Side-chain replacements in a minibinder for a phage head-tail adapter protein

The target is a phage head-tail adapter protein, possibly just one domain of it. The site is a mostly helical surface, together with the N-terminal tail and a loop running between the helices.

Target sequence: MAGITLAQAQAQLDAYLAAEIAVLANQSYEISGRKFTRADLASIQLGIETWSNRVSLLSTRSQGRGRARTVVLGG

The starting binder has 94 residues and meets the target with two long helices: SKASEIAALKAKLAEVKAEKKQDEQQQKQLEDIAKGVKKDIEEIKKKDKDKKDKKKEEVENLKKIAKELEKIINNNEGMIKSLDEEEKALKKAI

Co-folded model of the target and the binder:
Amino acid sequence: MAGITLAQAQAQLDAYLAAEIAVLANQSYEISGRKFTRADLASIQLGIETWSNRVSLLSTRSQGRGRARTVVLGG
Amino acid sequence: SKASEIAALKAKLAEVKAEKKQDEQQQKQLEDIAKGVKKDIEEIKKKDKDKKDKKKEEVENLKKIAKELEKIINNNEGMIKSLDEEEKALKKAI
């Protein structure tokens, strides 16, 4: 990740997760929430995936762990 | 070697450009969602106001969504600016 810290990525993931929770809670209101929850939820969920992957990558680099598949390469 | 160092800088520049583009696309999607949420709030407030308790709860839920989206948007703006500055520095170093 260019110039992004683990703390920044974690904060972004947390905010995306809070947004998803708020959107899911709103889905029970059928008057206005229908229009934006279909496409909007998908966009939020893609963001969660993006930032979850970035957190995982930065967490691995911060801890100095190799990737799980390095053992498979044999060398 | 200088060739190896330039290749590393070019690879980093490509990474920065790709991350910046991805973040800019996310920013636009979130701004569109937030705009829609704010418009929905205004439409609920305009329609009618006889029995407001359930509609007040709906408005508060939408405001919470907007608040969380604004957090993401604000954090992302700072990161996009940092990536833009890094992109410029890398181009200078190459």

Binder helix 1 runs past target R54, T50, D40 and F36, while helix 2 runs from target Y29 past A19, A15 and Q12 to the tail. All structures and binding changes here are computed from modelled interfaces, and none is measured. Each round makes one replacement in the template, meaning the best design so far.

Round 1. Predicted binding with S82T holds. Binder S82, on helix 2, has no steady contact with the target, and threonine only brushes target G3. The replacement keeps the hydroxyl and adds a methyl group, which seems to find little to rest on. The starting design remains the template.

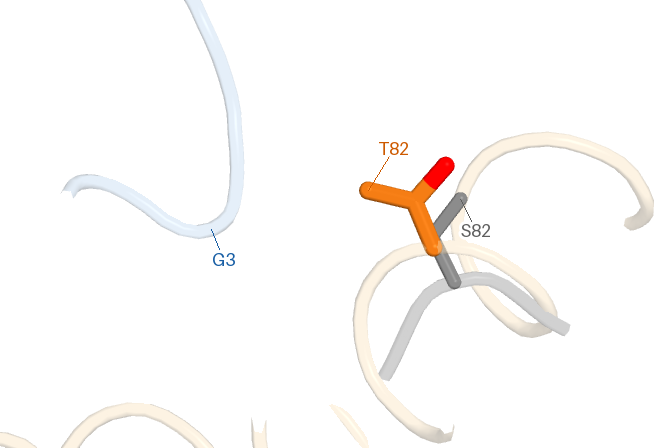
S82T near target G3, with the old side chain in gray, the new one in orange and the target in blue. Each close-up shows one of several predicted models, with close polar atoms joined by dashes; only those that persist from model to model count as bonds in the text.

Round 2. The prediction for Q29E: a neutral change. This helix 1 position grazes target S43 as either glutamine or glutamate. The side chains are similar in shape, and the new negative charge gains no partner. The template stays as it is.

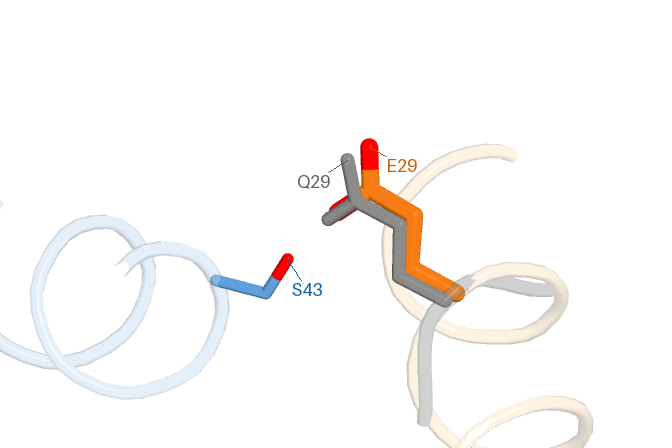
Q29E beside target S43.

Round 3. Computed affinity following E86A comes out essentially unchanged. Binder E86, late in helix 2, lies against target A2, and alanine gives up that contact. Elsewhere, binder L83 picks up target G3 and binder I44 picks up target K35, while binder I65 loses target N26. Either the glutamate contributes little or these shifts make up for it. The replacement is not kept.

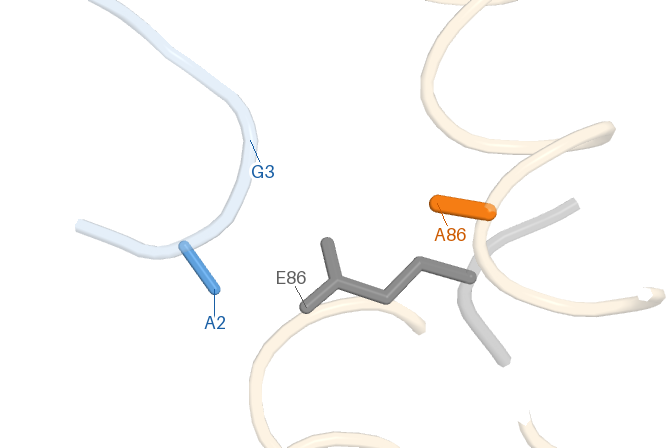
E86A with target A2 and G3.

Round 4. The modelled effect of I33Y on binding is neutral. Binder I33, on helix 1, rests against target D40, and the larger tyrosine also reaches target V23, F36 and I44. Those are sensible partners for an aromatic ring, but binder V37 loses its packing on target F36, and binder K64 loses target A22. The ring may be trading one contact for another, and the template keeps isoleucine.

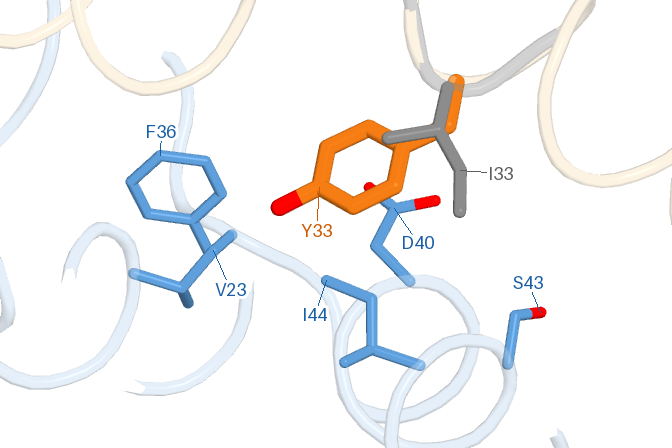
I33Y among target V23, F36, D40, S43 and I44.

Round 5. The I72W variant is predicted to lose a great deal of affinity. In the template, binder I72 on helix 2 packs against target A15 and Y16, and a backbone hydrogen bond links it to target Q12. With tryptophan, the model cannot settle on a reliable binding arrangement, so there are no new contacts to interpret. A likely reason is that the indole is too bulky for a spot where the helices sit close together. Isoleucine stays.

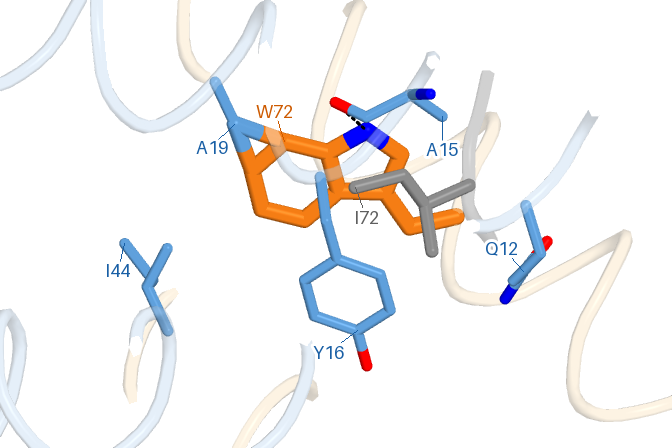
I72W with target Q12, A15, Y16, A19 and I44.

Round 6. Predicted binding with M79A improves. Binder M79, on helix 2, touches target I4, Q8, Q12 and W51, whereas alanine keeps only the hydrophobic partners, I4 and W51. Further along the helix, binder S82 now hydrogen-bonds to target Q8, and both S82 and binder E86 pack against target G3. This suggests that the long methionine holds the helix slightly off the target, and that a methyl group lets its neighbors settle in. The M79A design becomes the template.

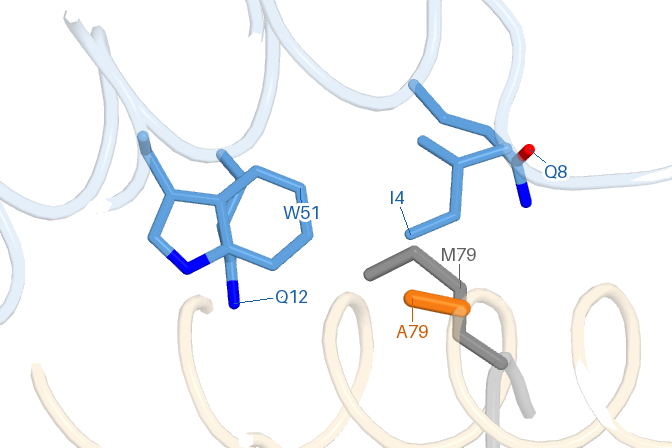
M79A with target I4, Q8, Q12 and W51.

Round 7. For E86Q, the computed verdict is no real change. Binder E86 now lies against target A2 and G3, and glutamine retains only G3. Binder N61 also loses its contact with target N26. Taken with the earlier alanine, this suggests that position 86 does not need a negative charge. The template is unchanged.

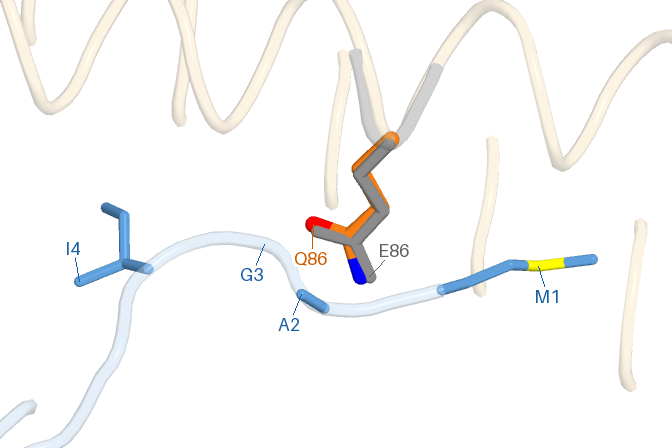
E86Q beside target M1, A2, G3 and I4.

Round 8. Modelled affinity following S82T, this time on the M79A template, is about the same. Threonine preserves the serine's packing on target G3 and its hydrogen bond to target Q8, and it adds target I4. However, binder A79 loses I4, and binder E86 loses target A2. Either hydroxyl side chain can serve Q8, and the extra methyl appears to take over a neighbor's contact. Serine stays.

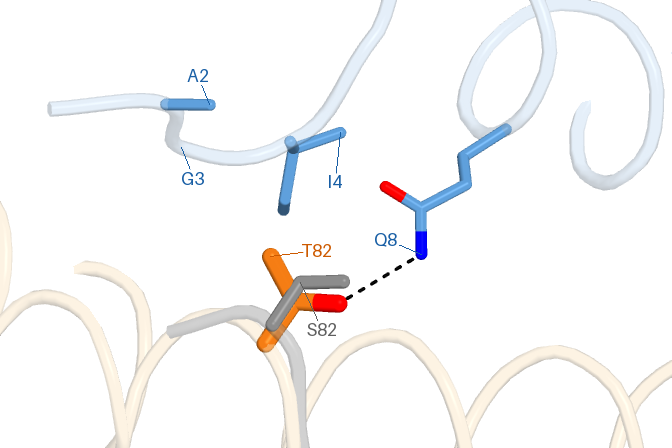
S82T with target A2, G3, I4 and Q8.

Round 9. The effect of K49G on predicted binding is neutral. Binder K49 sits in the loop between the binder's helices, and neither it nor glycine makes steady contact with the target. Removing a charge and loosening the backbone there seems to matter little to the interface. The replacement is set aside.

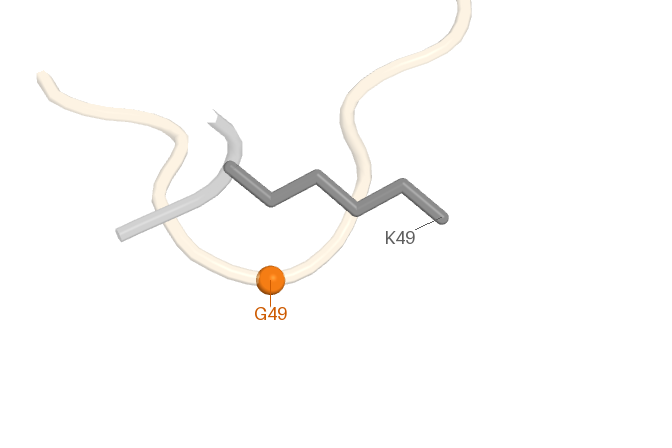
K49G, with no target residue close enough to be drawn.

Round 10. The V37K variant is expected to lose affinity. Binder V37, on helix 1, packs against the ring of target F36, and lysine exchanges that for a salt bridge with target D40. Binder I33 loses F36 too, binder Q26 loses its hydrogen bond to target W51, and binder E58 loses target I31. An exposed salt bridge competes with water, and here it probably cannot repay the lost hydrophobic cover and the disturbance around it. Valine stays.

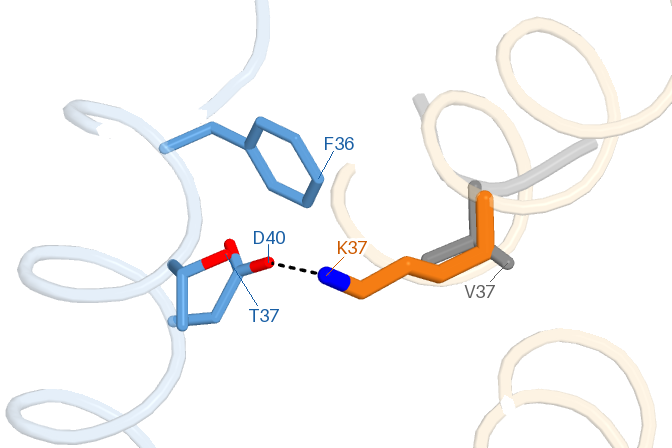
V37K with target F36, T37 and D40.

Round 11. Computed binding with E68F holds. Binder E68, on helix 2, lies over target A18 and A19. Phenylalanine keeps these and extends to target A22, while binder K71 gains contact with target A15. A nonpolar ring looks like a reasonable match for a patch of alanines, so the contacts do not explain the lack of a gain. The template keeps glutamate.

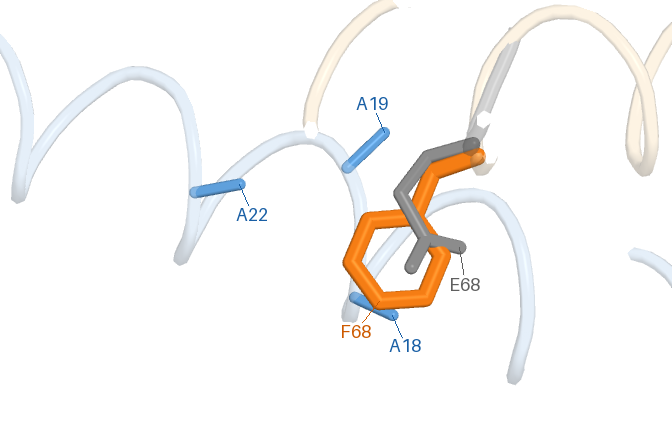
E68F over target A18, A19 and A22.

Round 12. The prediction for L62Q: another neutral change. In this template, binder L62 on helix 2 only skims target N26, and glutamine does the same. Binder E58 loses target I31 and binder N61 loses N26, at no evident cost. The position tolerates a polar side chain of similar size, but leucine is retained.

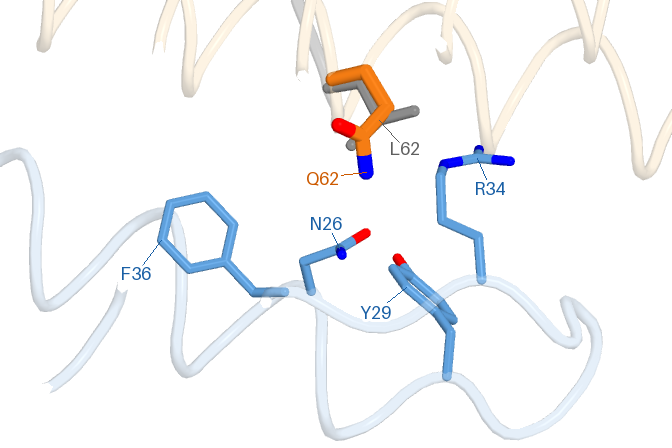
L62Q with target N26, Y29, R34 and F36.

Round 13. Predicted affinity following D40N in the binder is essentially unchanged. This helix 1 aspartate makes only glancing contact with target F36. Asparagine, whose amide can donate hydrogen bonds, bonds to the backbone of target R34 and packs against that residue, while binder E58 loses target I31. The new bond may do little more than replace one to water. The template is unchanged.

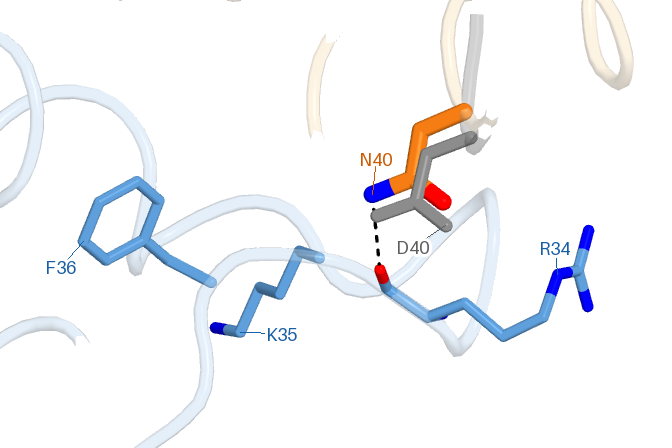
Binder D40N beside target R34, K35 and F36.

Round 14. The modelled effect of E68I on binding is favorable. Isoleucine covers the same target residues as glutamate, A18 and A19. Elsewhere, binder Q29, D40 and K54 gain packing on target S43, R34 and I31 respectively, while binder Q26 loses its hydrogen bond to target W51 and binder E58 loses I31. A nonpolar side chain should suit these alanines, but phenylalanine brings no gain, so removing the charge is not the whole story. The compact, branched shape of isoleucine may simply fit better. E68I joins M79A in the template.

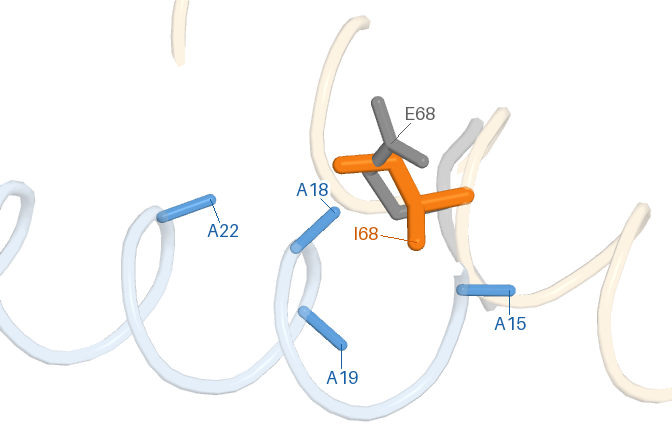
E68I with target A15, A18, A19 and A22.

Round 15. The A8R variant is predicted to keep the template's affinity. Binder position 8, early in helix 1, has no steady target contact as alanine or arginine. The model loses a salt bridge between binder D40 and target R34, along with the packing of binder E58 on target Y29, but neither loss shows in the outcome. Alanine stays.

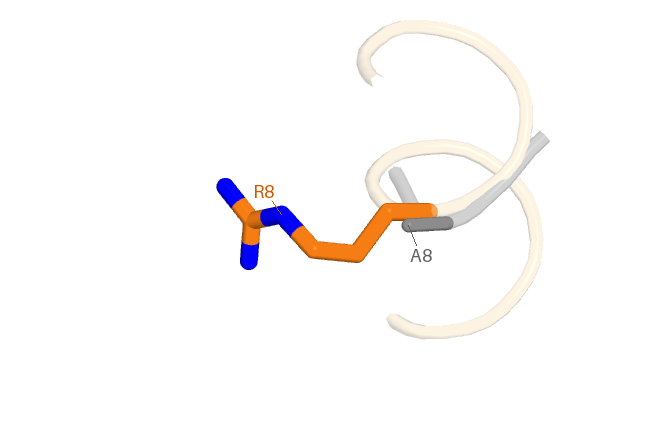
A8R, which has no target residue near enough to show.

Round 16. Predicted binding with I33V holds. Valine is one carbon smaller than binder I33, yet still packs against target F36 and D40. Binder Q29, K54 and E58 lose their contacts with target S43, I31 and Y29 respectively. Since valine, isoleucine and tyrosine all perform similarly in their templates, this position appears forgiving about size. The replacement is not kept.

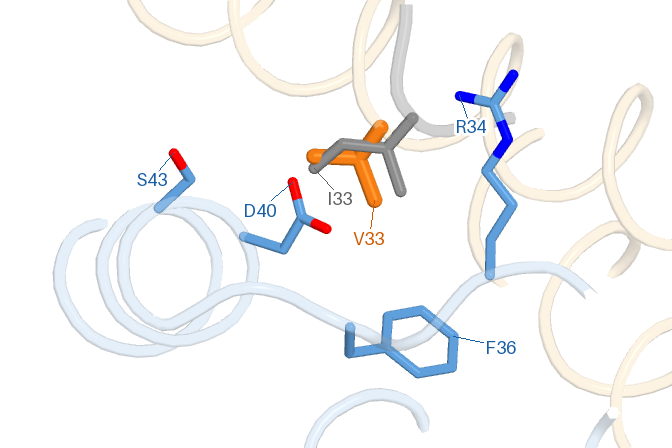
I33V with target R34, F36, D40 and S43.

The best design overall carries M79A and E68I. It is predicted to bind far better than the start, and its interface is modelled with confidence.

Final sequence: SKASEIAALKAKLAEVKAEKKQDEQQQKQLEDIAKGVKKDIEEIKKKDKDKKDKKKEEVENLKKIAKILEKIINNNEGAIKSLDEEEKALKKAI

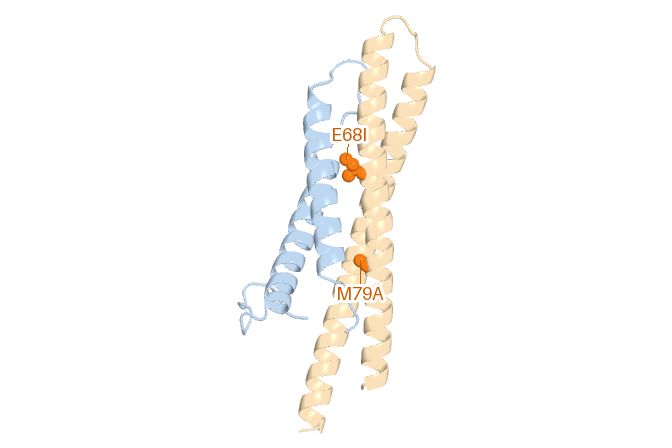
The final complex, with the target in pale blue, the binder in pale orange and the side chains that differ from the start as orange spheres.

For this target, the predictions favor a close-lying helix 2 with modest nonpolar side chains. That means isoleucine at binder 68 over target A18 and A19, isoleucine at binder 72 against target A15 and Y16, and alanine at binder 79 against target I4 and W51. A small hydroxyl side chain at binder 82 supplies a hydrogen bond to target Q8. Around target F36, the predictions favor hydrophobic cover, with valine at binder 37 and some freedom of size at 33.

Other contacts in the final model are never varied, so their individual worth is unknown. Binder I65 packs against target A22, V23, N26 and F36, and binder L30 against target Y16. Binder D23 forms a salt bridge with target R54, binder Q22 and Q26 hydrogen-bond to target T50, and binder N75 to target Q12.

The predictions argue against tryptophan at binder 72, against lysine at 37 even with its salt bridge, and against methionine at 79 when alanine is an option. The replacements tried at binder 8, 29, 40, 49, 62 and 86 make little computed difference. Across these rounds, the model appears to reward how well a side chain fits more than how much of the target it touches.